# Design review: a minibinder against a phage tail assembly protein

The target, a phage tail assembly protein from Betaproteobacteria, possibly a single domain: MQKLTLKYPLKLSDKLEITELKFRDYATAQDLLAFDERGANKQTITLIANLTGNDEAVISKLHVADFRAADAICSKMLAEDATEKNVPES

The starting design, an 89-residue helical minibinder: SNPEEEEAARLRIERRRLKWYLMLLLMVLKNMPEGEAREFAIELVRRIRRHFPNNPELMRIIRALLRALRRARSKAEVRRAVRRAVRRL

Predicted complex (target, then binder):
């Protein structure tokens, strides 16, 4: 599980503030199909939202610095998984 | 900016998009049951193809990937075919 501490926490209400994003280390077929259903402009937001368990609306409110950091985490996770050669036998 | 630079930027964006799609597919396949992997990958790649109608380079990569997926006999072969396509991007 990768974590991102937000430089600019999101205050969603007087009693709800998001200070970090926690990323799943796996993706499902539904995550990919949701990613595909979005236009190019929203695909990154959709993936971050799904991997962190947040609504797209919440992710859309991120400061650009935190959004770039979240995008970088997604890219790194996908690239590391794509180059992995020691796949467990099943 | 001029039309040639705009076209080059579009092609780079589309290349990055396809790479993201295929890397995400690899992550999904990692935990997918053996019997479902091939058909899911084929269906997804056929859907992805529709996003790049005006990109001959990407279409060549996608078509080669589809041929390899149709021949694949195991999840390992499916994942190998997808990984090969990622390396071309």
């Amino acid at each position: 599980m990768q974590k991102l501490t937000l430089k600019y926490p999101l205050k969603l209400s007087d009693k709800l503030e998001i200070t970090e994003l926690k990323f799943r280390d796996y993706a499902t077929a539904q995550d990919l199909l949701a990613f595909d259903e979005r236009g190019a402009n929203k695909q990154t937001i959709t993936l971050i939202a799904n991997l962190t368990g947040n609504d797209e609306a919440v992710i859309s409110k991120l400061h650009v610095a935190d959004f770039r950091a979240a995008d970088a985490i997604c890219s790194k996770m996908l690239a590391e998984d794509a180059t992995e050669k020691n796949v467990p036998e099943s | 900016s001029n039309p040639e630079e705009e076209e080059a930027a579009r092609l780079r964006i589309e290349r990055r998009r396809l790479k993201w799609y295929l890397m995400l597919l690899l992550m999904v396949l990692k935990n997918m049951p053996e019997g479902e992997a091939r058909e899911f990958a084929i269906e997804l790649v056929r859907r992805i193809r529709r996003h790049f109608p005006n990109n001959p380079e990407l279409m060549r990569i996608i078509r080669a990937l589809l041929r390899a997926l149709r021949r694949a006999r195991s999840k390992a072969e499916v994942r190998r075919a997808v990984r090969r396509a990622v390396r071309r991007l």

The site combined hydrophobic helical residues (target L32, F35, L47, L78), acidic ones (target D36, D71, D81) and neighboring loops. All structures and binding outcomes here were computed by a structure prediction model, not measured. Residues belong to the binder unless marked as the target's.

## Helix 1 and its neighbors

The first mutant was L26H, in helix 1. The starting design had no reliable pose, so the leucine had no contacts to assign. Predicted affinity increased, and this became the working design. H26 hydrogen-bonded to target D81, including its backbone, and lay against target D81 and A82. A polar ring probably suited this acidic spot better than leucine.

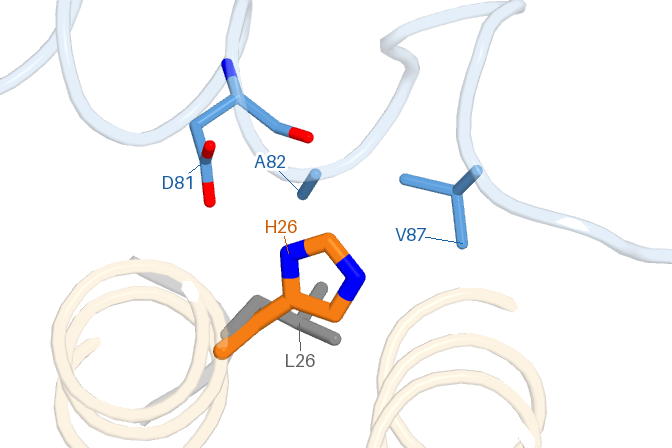
L26H near target D81 and A82, with the old side chain gray, the new one orange and target residues blue. The close-ups each come from a single predicted structure, whose polar contacts are dashed; the text goes by what most predictions agree on, which may be fewer bonds.

L24A/F40Y changed a leucine nestled among target L32, F35, L47 and L78, and a helix 2 phenylalanine touching target A29 and L32. Modelling suggested much looser binding, with no dependable pose. Alanine may have left a cavity, or the tyrosine hydroxyl may have suited its nonpolar neighbors poorly.

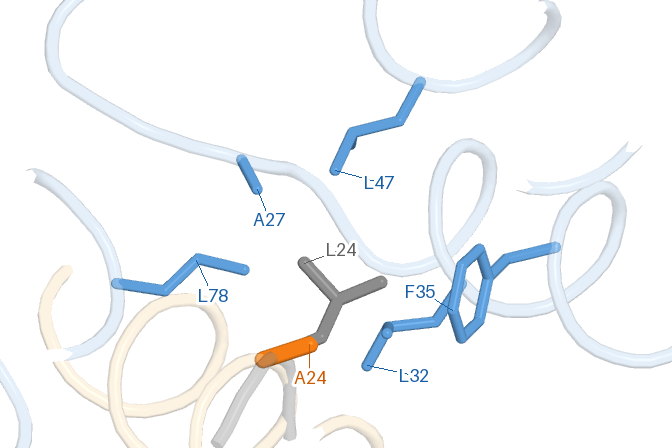
L24A among target L32, F35, L47 and L78.

Y21R/F40Y paired the same helix 2 mutation with replacement of Y21, which rested on target F35 and D36 and hydrogen-bonded to target D36 and Q43. The binder was predicted to hold on far more loosely, and could not be placed with confidence. Arginine lacks tyrosine's aromatic ring, but the shared F40Y could equally have been responsible.

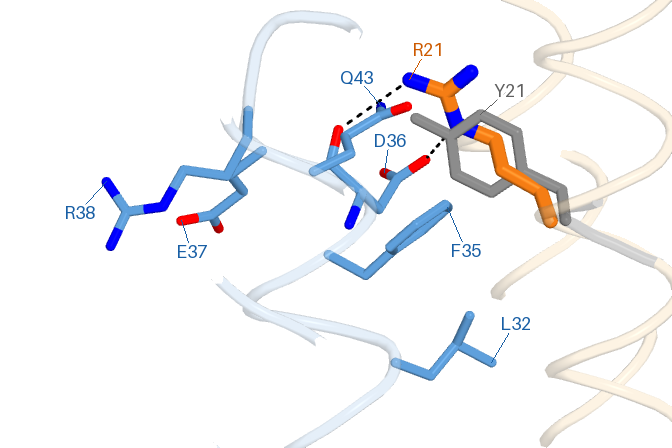
Y21R near target F35, D36 and Q43.

In V28M/R80Y, the valine had fitted against target A27, T28, A29 and L32, while R80, in helix 4, had touched target P88 and E89 and hydrogen-bonded to the proline's backbone. This mutant was predicted to bind much more weakly, with no settled pose. Methionine may have been too long, or the arginine's contacts may have been missed.

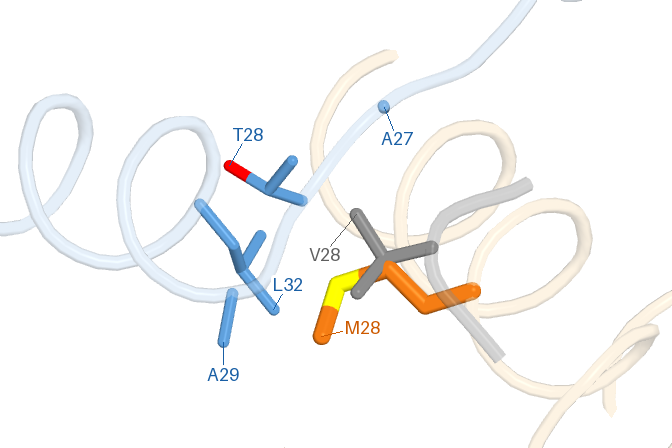
V28M beside target A27, T28, A29 and L32.

## The flanks of the hydrophobic patch

I13F/M23L altered an isoleucine with no steady target contact and a methionine lying on target L78, A79 and A82. The mutant was expected to bind better and became the working design. F13 reached target A40, while L23 kept target L78. R17 gained a hydrogen bond to target Q43, and W20 added packing against target T44 and C74. Together the mutations seemed to seat helix 1 more snugly.

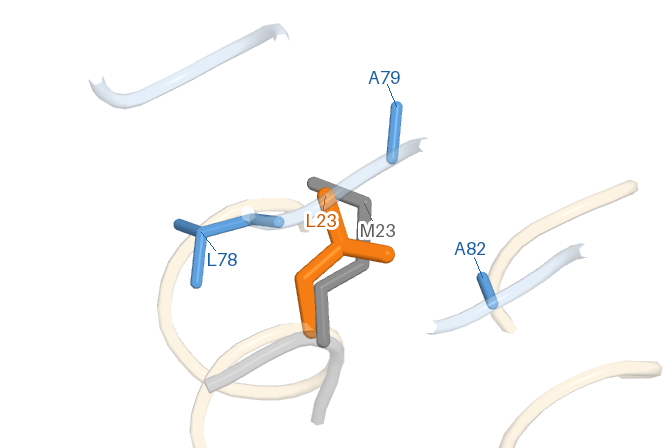
M23L beside target L78, A79 and A82.

L11R/H51R changed L11, which had no consistent contact, and H51, in helix 2, which hydrogen-bonded to target D36. Computed affinity rose, and both mutations were kept. R51 formed a salt bridge with target D36, R11 found no stable partner, and Y21 stopped packing against target Q43. The charge pair was the likeliest reason, though it was not tested alone.

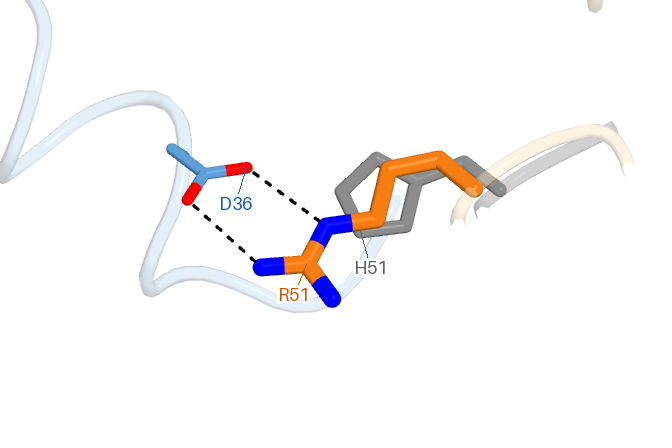
H51R next to target D36.

L23Q/H26L replaced the leucine then touching target L78 and A79 and the histidine bonded to target D81. The modelled complex suggested looser binding. Q23 still met target L78, but L26 touched only target A82. Among other shifts, R79 lost a salt bridge to target D81 and M27 lost contact with target M77. Weaker engagement of target D81, or a polar amide against a leucine, could have explained the decline.

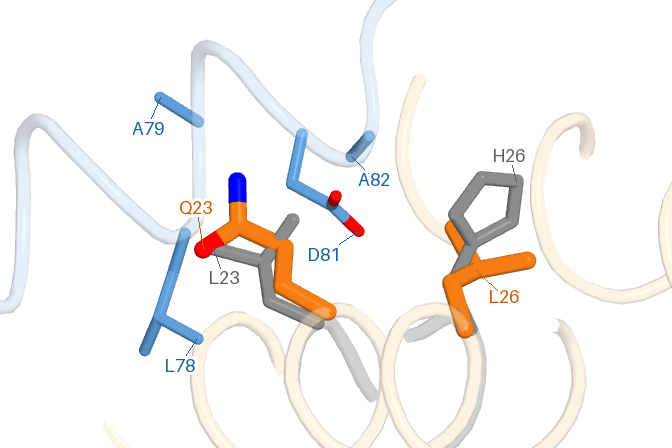
L23Q/H26L near target L78, A79, D81 and A82.

## The central face of helix 1

R16K/Y21L changed an arginine salt-bridged to target D71 and the tyrosine at target F35, D36 and Q43. The predicted hold was far weaker than the working design's, and no trustworthy pose emerged. Lysine kept the charge, whereas leucine could not supply tyrosine's hydrogen bonds, making Y21L the more plausible cause.

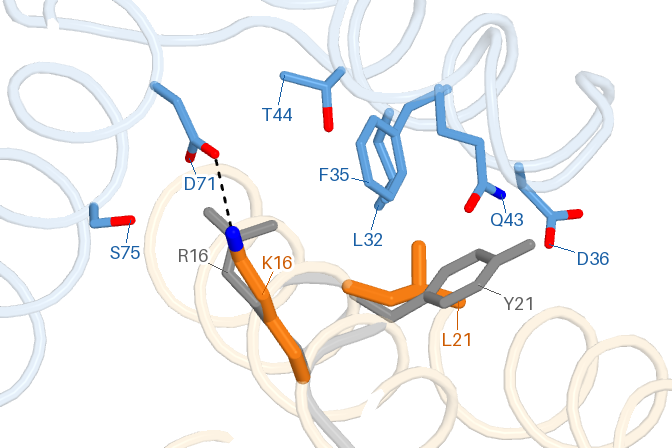
R16K/Y21L with target F35, D36, Q43 and D71.

In R17E/M27F, the arginine had touched target A40 and hydrogen-bonded to target Q43, and the methionine had lain among target Y26, A27, M77, L78 and D81. Predicted binding was much weaker, and the pose became uncertain. Glutamate may have been repelled by this acidic surface, and a rigid ring may not have fitted where methionine could bend.

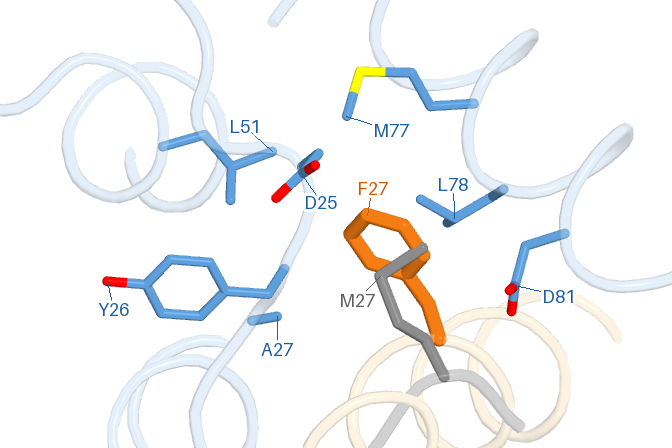
M27F among target Y26, A27, M77, L78 and D81.

W20D/R83Y replaced a tryptophan that spanned target F35, T44, L47, D71, C74, S75 and L78 and hydrogen-bonded to the serine, along with an arginine touching target A82. The mutant was expected to bind far worse and had no credible pose. Aspartate probably mattered more, since it removed a broad ring and put negative charge near target D71.

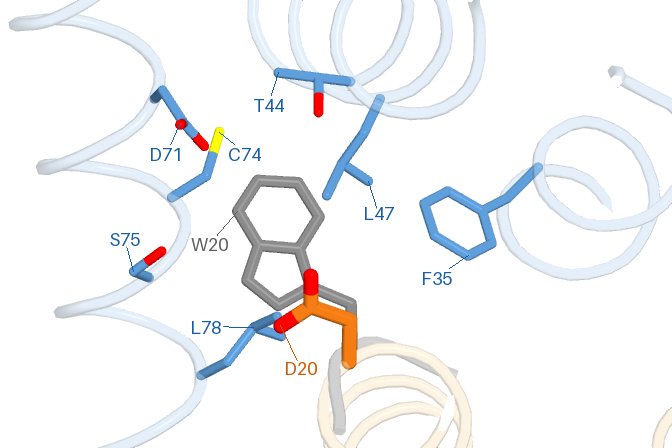
W20D with target F35, T44, L47, D71, C74, S75 and L78.

L24F, made alone, enlarged the residue enclosed by target L32, F35, L47 and L78. Predicted affinity fell sharply, and the binder could no longer be placed reliably. Taken with the earlier alanine mutant, this suggested a pocket closely matched to leucine's size and shape.

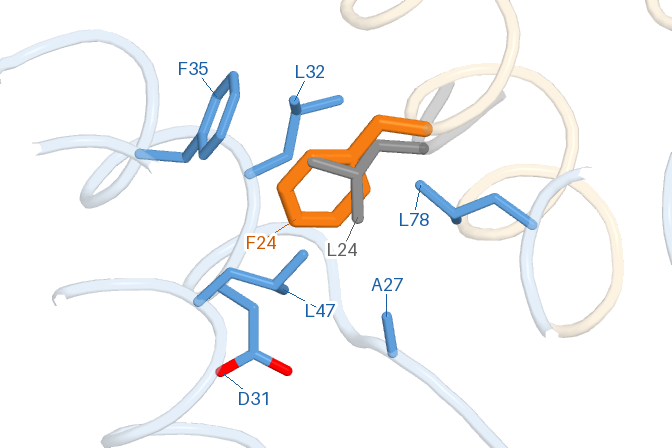
L24F among target L32, F35, L47 and L78.

Y21W/L23F enlarged both the tyrosine at target F35, D36 and Q43 and the leucine on target L78 and A79. Modelling indicated much looser binding, without a convincing pose. Tryptophan lacks the tyrosine hydroxyl, and either larger ring may have crowded the interface.

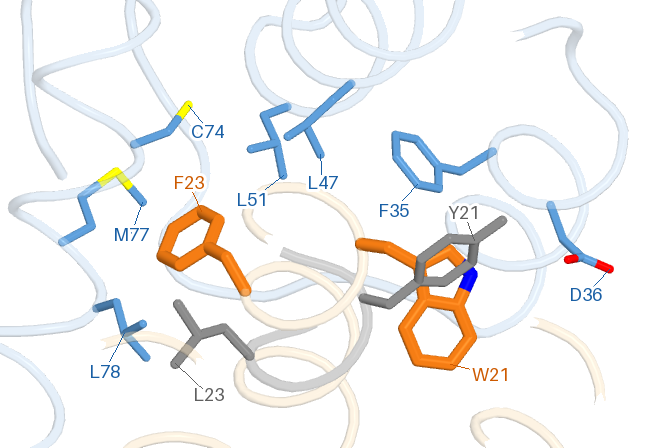
Y21W/L23F near target F35, D36 and L78.

L25M, also made alone, changed a leucine whose only partner was target L32. The binder was predicted to hold on more loosely. M25 still touched target L32, so the contacts did not explain the loss.

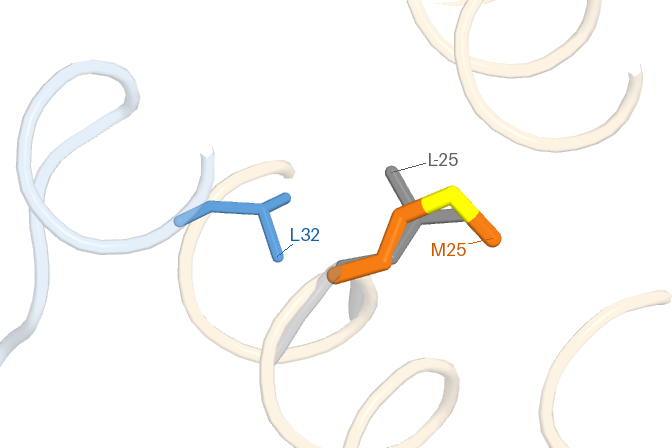
L25M beside target L32.

R17Y/Y21W replaced the arginine at target A40 and Q43 and the tyrosine that shared target Q43 and also met target F35 and D36. Computed binding was far weaker, with no clear pose. Disrupted hydrogen bonding around target Q43 was a plausible cause, though neither mutation was isolated.

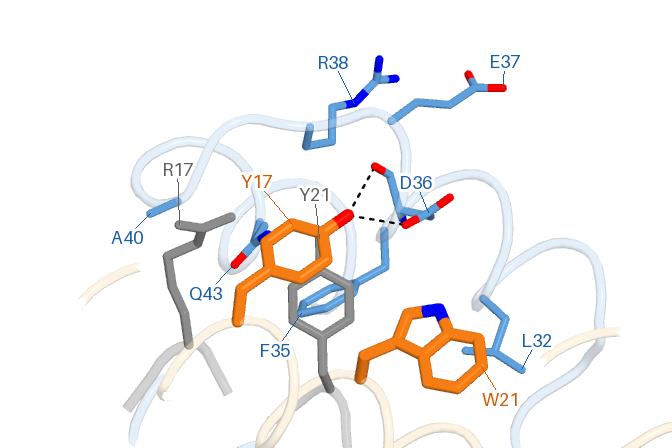
R17Y/Y21W near target F35, D36, A40 and Q43.

## Helix 4 and the target's loops

E39G/R79Y changed a helix 2 glutamate with no lasting contact and the helix 4 arginine salt-bridged to target D81. The mutant was expected to bind better and became the working design. Y79 lay against target P88 and hydrogen-bonded to the backbone of target N86, while G39 made no steady contact.

R16 gained a hydrogen bond to target S75, and R17 reached target F35 and traded packing on target A40 for a bond to its backbone. H26 lost target D81, so that early contact appeared dispensable by this stage. Aromatic packing on proline may have helped, as may removing a negative charge.

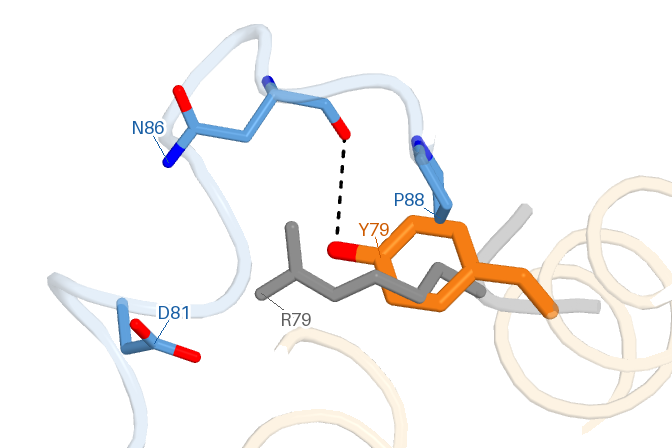
R79Y near target D81, N86 and P88.

F13Q/R16K replaced the phenylalanine on target A40 and the arginine bonded to target D71 and S75. Predicted affinity decreased. Q13 made no steady contact, and K16 kept the salt bridge but lost the bond to target S75. R17 also lost its packing on target F35 and Q43 and its backbone bond to target A40. Charge alone seemed insufficient to hold this end of the helix in register.

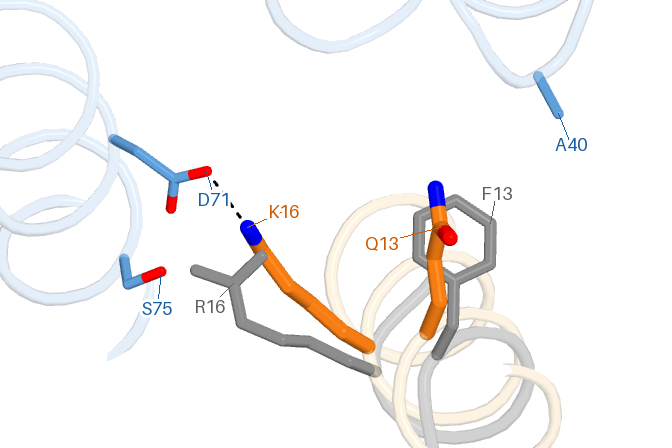
F13Q/R16K near target A40, D71 and S75.

F13L/R83D changed the same phenylalanine on target A40 and an arginine that by then had no regular partner. Modelling suggested much looser binding. L13 had no steady contact, and D83 only grazed target A82. R17 again lost its backbone bond, and helix 2 shifted its contacts, with F40 leaving target L33 and L44 leaving target D36. Losing the ring may have contributed, as may placing aspartate near target D81 and E84.

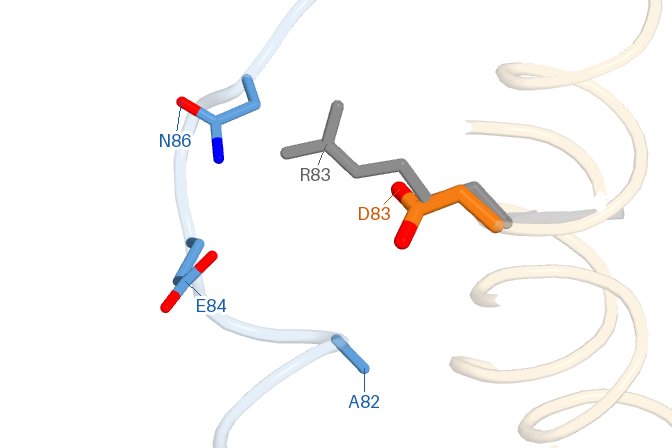
R83D near target A82, E84 and N86.

## What this target wants from a binder

The best design carried L11R/I13F/M23L/L26H/E39G/H51R/R79Y. It was predicted to bind far better than the start, with a confidently modelled interface.

Its sequence: SNPEEEEAARRRFERRRLKWYLLLLHMVLKNMPEGEARGFAIELVRRIRRRFPNNPELMRIIRALLRALRRARSKAEVYRAVRRAVRRL

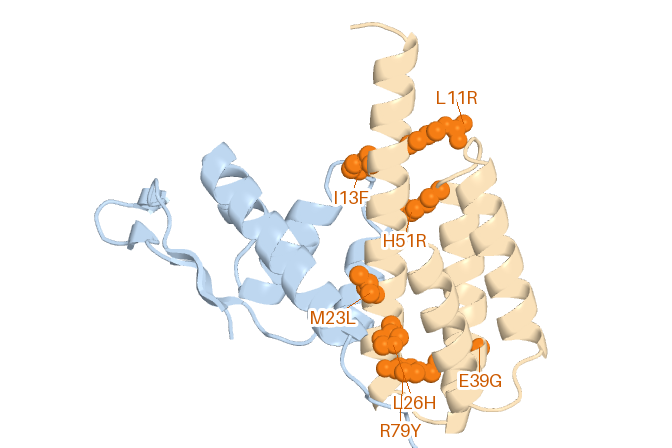
The final complex, with the target pale blue, the binder pale orange and side chains that differ from the start as orange spheres.

The predictions favored an interface carried by helix 1: a large aromatic at 20, leucine at 24 in the pocket formed by target L32, F35, L47 and L78, and tyrosine at 21 to combine packing with hydrogen bonds. Aliphatic L23, L25, M27 and V28 surrounded this core, supported by F40 and L44 from helix 2.

Around the edge, the favored design met acids with positive charge: R16 at target D71, K30 at target D81 and E84, and R47 and R51 at target D36. R17 hydrogen-bonded to target A40, Q43 and T44, while aromatics at 13 and 79 rested on the target's loops.

The predictions argued most directly against phenylalanine at 24 and methionine at 25. On the weaker evidence of paired mutations, they also disfavored replacing F13, R16, W20 or Y21, adding bulk at 23, 27 or 28, and introducing acidic side chains at 17, 20 or 83.